Designing a minibinder against an Acidiphilium acetyltransferase

The target is a GCN5-related N-acetyltransferase from Acidiphilium.

Target sequence: MHDRTGLTGTPPVAVRLVTARLRLAPLAIADAAELAAVTDHPIITGRIDFLSSPFGPAQARALIESAPGFHGIRLAADGQLIGLLGAHRGPTDGGGSAIEIGYWIGPAFQRCGYAREALTAMLRALHGEIVFAECHPANIPSWSLLRAVGFEPTGRAGKREGRERLSYVPPA

Starting binder sequence: SEARRREIEQRYRDAQVLLASLQEKRRRLAASGESAGMGEFDYISVDDHIELVERLAERLERELAAV

Predicted starting complex, target first:
């Protein structure tokens, strides 16, 4: 899951995408203050194991630098950062690579279809790649969203207890 | 240069701040047994994040020694 193994091959995911309402691009250190502002809320930091509380600019800078694959989700209309979509390449058992997807949307921007729009665009850009996510089945909003954009449960446990692995199944 | 040394030191400090925050989060999660989230979000584990930040700190330490 750590793109440090990129010393041996496949480049990390770094894409620039445009949708009807969004622009996605790799996060840079300069984005840290905006990322902290949209992220540092109990609904986000208290519910995502990955995130610390507090999540200020220092934490955001370190997160952005810690691995490739973090992308900012911005509104196309005014450039406001509204969330993050991560696409992190790692090795597979078969010697190839796969991409793990993760995301969050700032509280003010939830329930507007932005996560679905961003995920759909990213999955299209990753055509031909092996893509997966891990989600706790009790997280109904995220589970339902992943299923709606084309992920299917694999029946395999994720890396943490209670989480299940879902694989992306591209449309025919 | 002196400016580059200061920049690397700041990035190292940021990594240490995040690491401390994540270690505290891991401790709280272990005590509560709770890890499920709800909403339009999901991501990898605190343990994975700690490992990434530890490796970042190691890289910055090496860069600082080379300046």
């Amino acid at each position: 899951m750590h793109d440090r193994t990129g010393l041996t091959g496949t480049p990390p995911v770094a894409v620039r995408l445009v949708t009807a309402r969004l622009r996605l691009a790799p996060l840079a250190i300069a984005d840290a203050a905006e990322l902290a502002a949209v992220t540092d809320h109990p609904i986000i930091t208290g519910r995502i194991d990955f995130l610390s509380s507090p999540f200020g600019p220092a934490q955001a800078r370190a997160l952005i630098e810690s691995a490739p694959g973090f992308h900012g989700i911005r509104l196309a209309a005014d450039g406001q950062l509204i969330g993050l979509l991560g696409a992190h390449r790692g090795p597979t058992d078969g010697g190839g690579s796969a991409i793990e997807i993760g995301y969050w949307i700032g509280p003010a921007f939830q329930r507007c279809g932005y996560a679905r729009e961003a995920l759909t665009a990213m999955l299209r850009a990753l055509h031909g790649e092996i893509v997966f996510a891990e989600c706790h089945p009790a997280n109904i909003p995220s589970w339902s969203l992943l299923r709606a954009v084309g992920f299917e449960p694999t029946g395999r446990a994720g890396k943490r207890e209670g989480r299940e692995r879902l694989s992306y199944v591209p449309p025919a | 240069s002196e400016a580059r040394r200061r920049e690397i030191e700041q990035r190292y400090r940021d990594a240490q701040v995040l690491l401390a925050s994540l270690q505290e989060k891991r401790r709280r999660l272990a005590a509560s047994g709770e890890s499920a989230g709800m909403g339009e979000f999901d991501y990898i584990s605190v343990d994975d994040h700690i490992e990434l930040v530890e490796r970042l700190a190691e890289r910055l330490e090496r860069e600082l020694a080379a300046v």

All structures and binding outcomes here are a computer model's predictions, and none has been measured.

Problem: What happens with K25W in the binder's first helix and R62Y in its second?

Solution: The variant scores far below the starting design. Binder K25 hydrogen-bonds to the backbone of target T45, I48 and L51, while binder R62 has no steady contact. After the mutations, the model cannot place the binder reliably. Tryptophan cannot reproduce lysine's bonding, which makes K25W the likelier cause, though the two mutations are not separated.

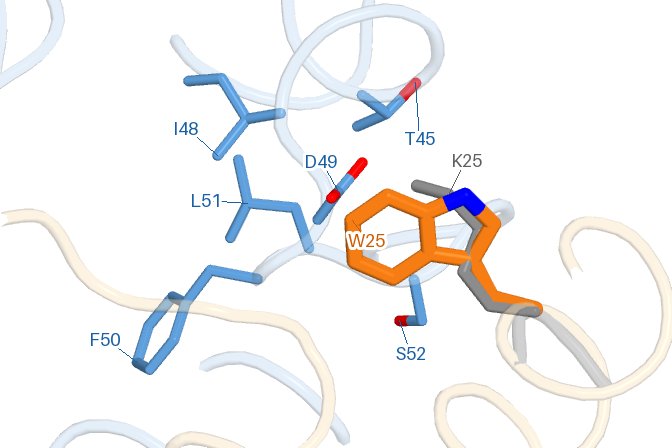
Binder K25W laid onto the earlier pose near target T45, I48 and L51, with the old side chain gray, the new one orange and target residues blue. Dashes in these pictures mark polar contacts in a single prediction; some don't hold up in repeat predictions, and the text doesn't count them.

Problem: How does S45K, in the loop between the binder's helices, compare with the starting design?

Solution: Predicted affinity is about the same, and the starting design stays. Serine rests against target R160, and lysine touches both R160 and K159. The extra contact may be offset by placing a positive charge beside these basic residues.

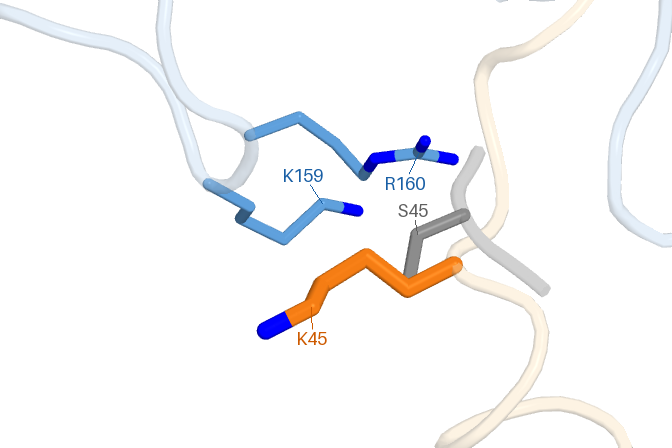
Binder S45K beside target K159 and R160.

Problem: What does the binder loop mutation F41L do?

Solution: It is expected to enhance affinity, giving the best design so far. Phenylalanine lies against target R47, I48 and W104. Leucine instead meets target G102, Y103, C135 and L146, and forms a backbone hydrogen bond with Y103. The gain may reflect this reseating of the loop more than a preference for leucine itself.

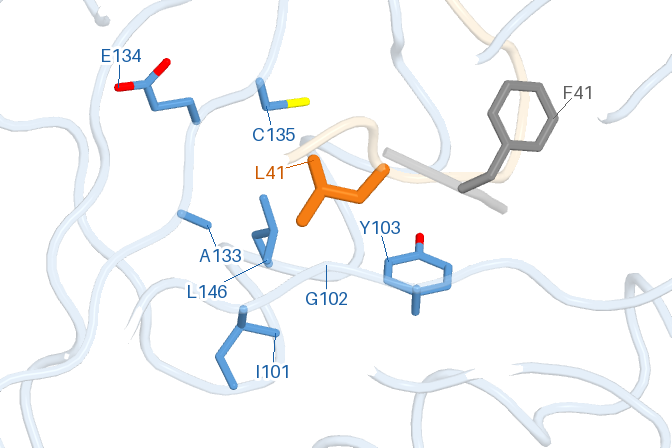
Binder F41L among target G102, Y103, C135 and L146.

Problem: With F41L carried forward, how does V17Y in the binder's first helix fare?

Solution: The calculation strongly disfavors it. Valine sits against target A58 and Q59, whereas the tyrosine variant has no dependable placement. A large aromatic ring may not fit where these two helices meet.

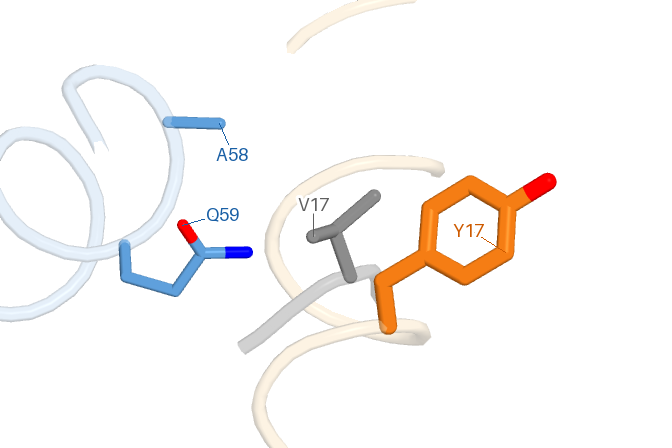
Binder V17Y beside target A58 and Q59.

Problem: What follows from G37E in the binder's loop together with L52P in its second helix?

Solution: By the model, this variant is much less likely to bind. Binder G37 makes a backbone hydrogen bond to target N139, which glutamate exchanges for contact with target R47. Binder position 52 only grazes the target before and after. Losing glycine's flexibility could strain the loop, and proline could disrupt the helix, so either may be responsible.

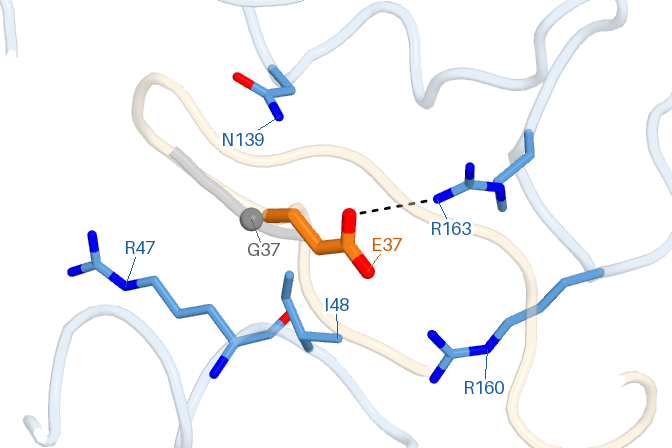
Binder G37E near target R47, I48 and N139.

Problem: How does the binder respond to A36S and I44M, both in its loop?

Solution: The pair scores above the best design so far and joins F41L. Alanine touches target H136, whereas serine lies against target R47 and D49, hydrogen-bonding to the backbone and side chain of D49. Isoleucine contacts target F50 and F70. The longer, flexible methionine keeps F50, reaches target H88, E100 and R160, and bonds through its backbone to target R163. Both the new hydroxyl and the longer reach plausibly help.

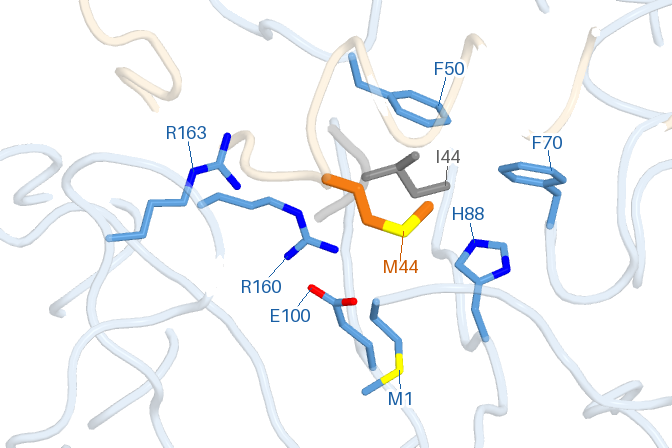
Binder I44M among target F50, F70, H88, E100, R160 and R163.

Problem: What is the effect of D42G in the binder's loop?

Solution: The calculation is roughly neutral, and the mutation is not kept. Aspartate forms a salt bridge with target R163 and a backbone hydrogen bond with target Y103, while glycine only brushes this region. Those bonds may matter less than they appear to, or new contacts by binder D14 and V17 may compensate.

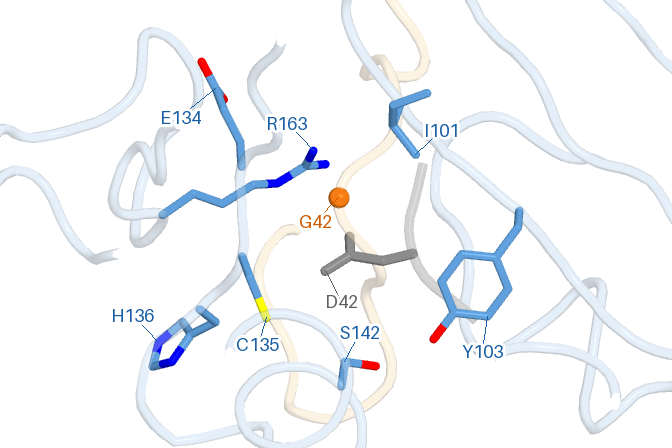
Binder D42G near target Y103, C135 and R163.

Problem: Where do E40D in the binder's loop and H49P in its second helix lead?

Solution: They are expected to reduce affinity sharply. Binder E40 contacts target Q110 and R111, while the shorter aspartate meets target R47 and R163 in a shifted pose. Binder H49 hydrogen-bonds to the backbone of target F50 and touches F50 and L63; proline retains only the touch on F50. Proline cannot donate that bond and may distort the helix, though E40D could also contribute.

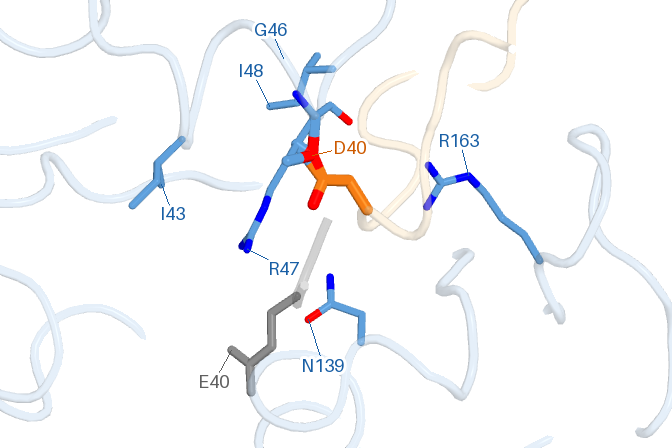
Binder E40D near target R47 and R163, with the old binder laid onto the new pose.

Problem: What if the binder's loop takes both D42F and Y43F?

Solution: The variant falls far below the best design so far. Binder F42 contacts target F50 and W104, giving up aspartate's bonds to target Y103 and R163. Binder Y43 fills a pocket that includes target F50, F70, L84 and W104, and hydrogen-bonds to target H88. Phenylalanine remains near H88 but loses that bond and much of the packing. Since glycine is tolerated at position 42, added bulk there or the missing tyrosine hydroxyl seems a likelier cause than the lost charge.

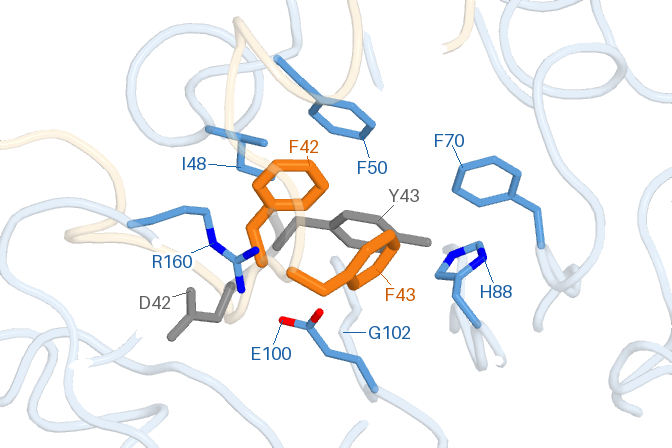
Binder Y43F and D42F near target F50, F70, H88 and G102.

Problem: How does K25L in the binder's first helix turn out?

Solution: Binding becomes far less likely, by the model. Lysine's amino group can donate hydrogen bonds to the backbone of target T45, I48 and L51. Leucine's side chain has no donor, and the model finds no convincing arrangement for the complex. This single mutation suggests that the lysine is an anchor, consistent with the earlier variant containing K25W.

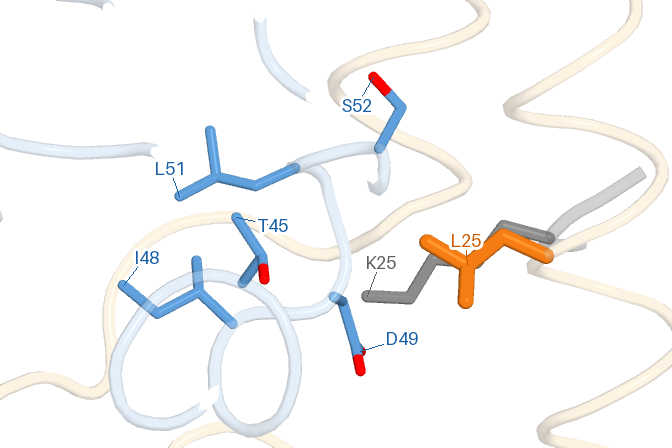
Binder K25L beside target T45, I48 and L51.

Problem: What comes of D48F and L56K in the binder's second helix?

Solution: The pair is heavily disfavored by the calculation. Binder D48 forms salt bridges with target K159 and R160, while phenylalanine finds no lasting partner. Binder L56 lies against target A62, E65 and S66, of which lysine keeps only E65. Lost charge pairing and reduced packing could both contribute.

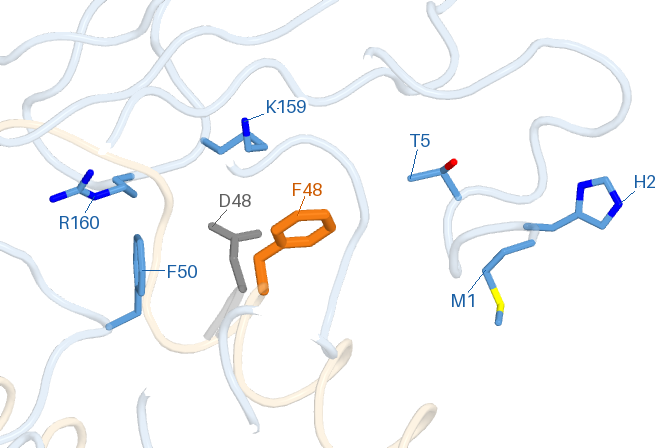
Binder D48F near target K159 and R160.

Problem: How does the model judge L29F in the binder's first helix?

Solution: It predicts a large drop in affinity. Both leucine and phenylalanine contact target D49, so the local contacts do not explain the result. Elsewhere, binder M44 and D48 lose their hold on target R160, hinting that the larger ring disturbs the wider interface.

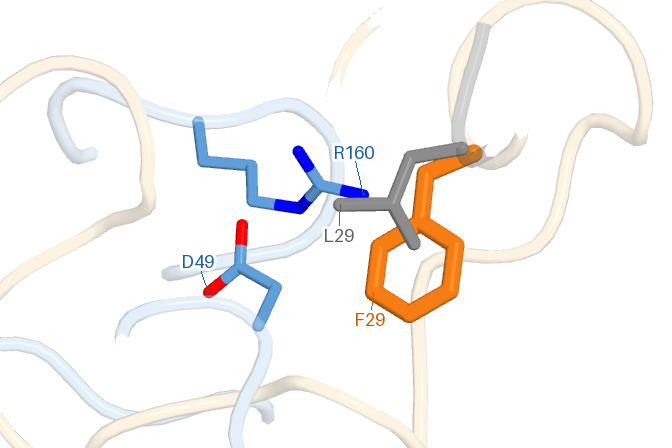
Binder L29F with target D49 and R160.

Problem: What do M38S and Y43L do in the binder's loop?

Solution: Together they score below the best design so far. Binder M38 only skims target R47 and N139, and serine settles against R47. Binder L43 stays in the tyrosine's pocket but loses the hydrogen bond to target H88 and the packing against target L84, Y103 and W104. A less completely filled pocket is a plausible cause, although M38S is not tested alone.

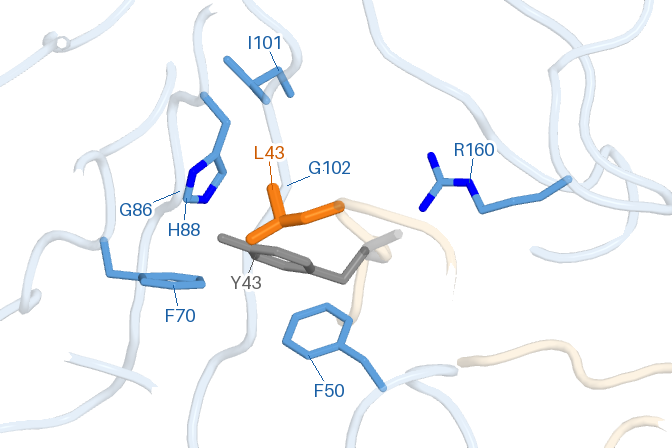
Binder Y43L among target F50, F70, G86, H88 and G102.

Problem: What results from L41F in the binder's loop combined with L52V in its second helix?

Solution: The calculation favors this variant, which becomes the best design so far. In the design carrying A36S and I44M, binder L41 has moved to target R47, I48 and W104. Phenylalanine keeps these contacts and extends to target I44 and Y103. At binder position 52, valine touches target S66 in place of F50 and A67. Restoring phenylalanine undoes an earlier favored mutation, so the preference at position 41 may depend on the surrounding loop, or L52V may supply the gain.

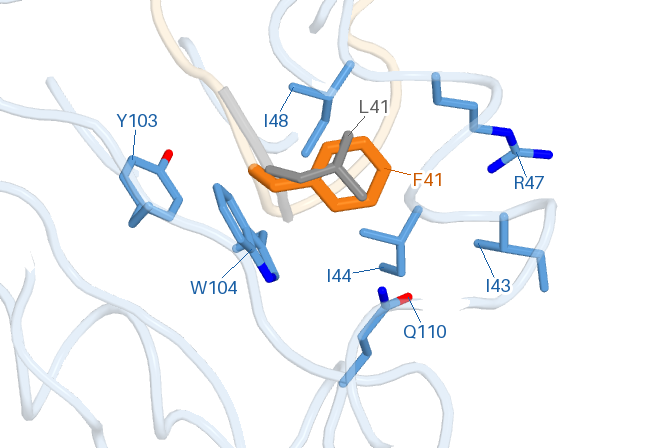
Binder L41F among target I44, R47, I48, Y103 and W104.

Problem: With L41F and L52V in place, how do D14A and D48N, one in each binder helix, fare?

Solution: They are expected to reduce affinity greatly. Binder D14 forms a salt bridge with target R61, and binder D48 pairs with target K159 and R160. With both charges removed, the binder's position becomes uncertain. Asparagine is close to aspartate in shape, so charge probably matters, but the loss cannot be assigned to one site.

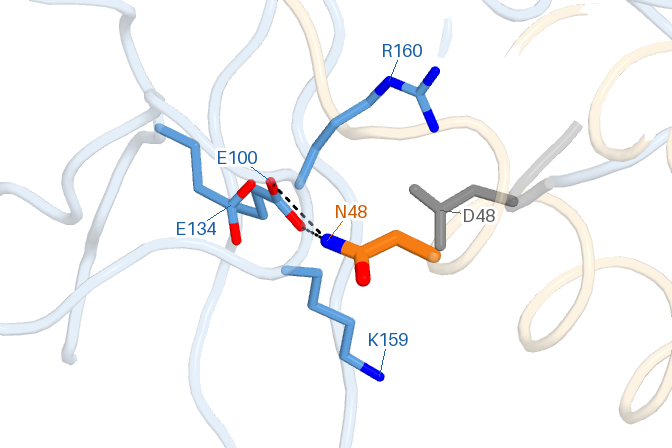
Binder D48N near target K159 and R160.

Problem: What happens with G37S in the binder's loop and V46S at the start of its second helix?

Solution: The variant scores far below the best design so far. The backbone of binder G37 hydrogen-bonds to target R47 and N139, whereas serine hardly reaches N139. Binder V46 has a backbone bond with target D49, and its replacement moves to target E100 and K159. Binder G39 and D48 also lose bonds, suggesting that one or both serines alter how the loop sits.

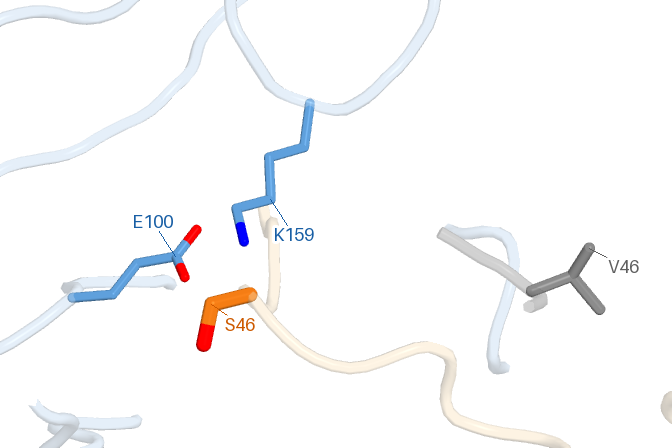
Binder V46S near target E100 and K159, with the old binder laid onto the new pose.

Problem: How do the neighboring binder loop mutations Y43M and M44F compare with the best design so far?

Solution: The model rates this variant less likely to bind, and it is set aside. Binder M43 touches target H88 and E100 but lacks tyrosine's broad packing and its hydrogen bond to H88. Binder F44 contacts only target F50, losing methionine's reach to target H88, E100 and R160. The salt bridges of binder D48 also disappear. An aromatic ring at position 44 apparently cannot stand in for one at position 43.

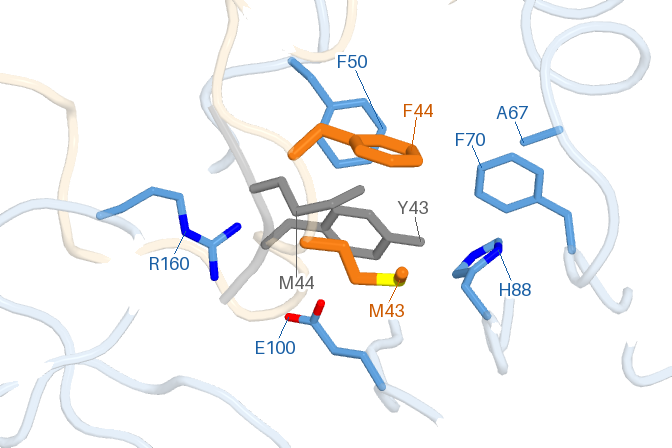
Binder Y43M and M44F near target F50, H88, E100 and R160, with the old binder laid onto the new pose.

The best design overall carries A36S, I44M and L52V, with position 41 back to phenylalanine. It scores far above the starting design, and its interface is predicted with confidence.

Final binder sequence: SEARRREIEQRYRDAQVLLASLQEKRRRLAASGESSGMGEFDYMSVDDHIEVVERLAERLERELAAV

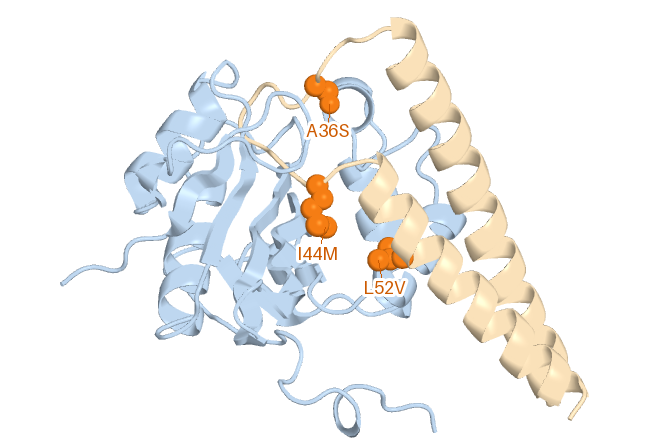
The whole final complex, with the target pale blue, the binder pale orange and the side chains that differ from the start as orange spheres.

Against this target, the predictions favor a binder loop that combines hydrophobic packing with hydrogen bonds. Tyrosine at position 43 fills the pocket around target F50, H88 and W104, and every variant replacing it scores lower, though each carries a second mutation. Serine at 36 and methionine at 44 are favored together. Position 41 suits phenylalanine or leucine, apparently depending on context, and glycine at 37 keeps backbone bonds to target R47 and N139. Binder positions 42 and 45 tolerate glycine and lysine, respectively.

On the binder's helices, the predictions favor lysine at 25 to bond with the target's backbone, and acidic residues at 14 and 48 facing target R61, K159 and R160. The best design also has histidine at 49 and aliphatic side chains at 17, 29, 46, 52 and 56. The calculation disfavors aromatic bulk at 17 or 29 and a hydrophobic residue at 25. Paired mutations also argue against prolines in the second helix, replacing G37 and removing the helices' acidic contacts.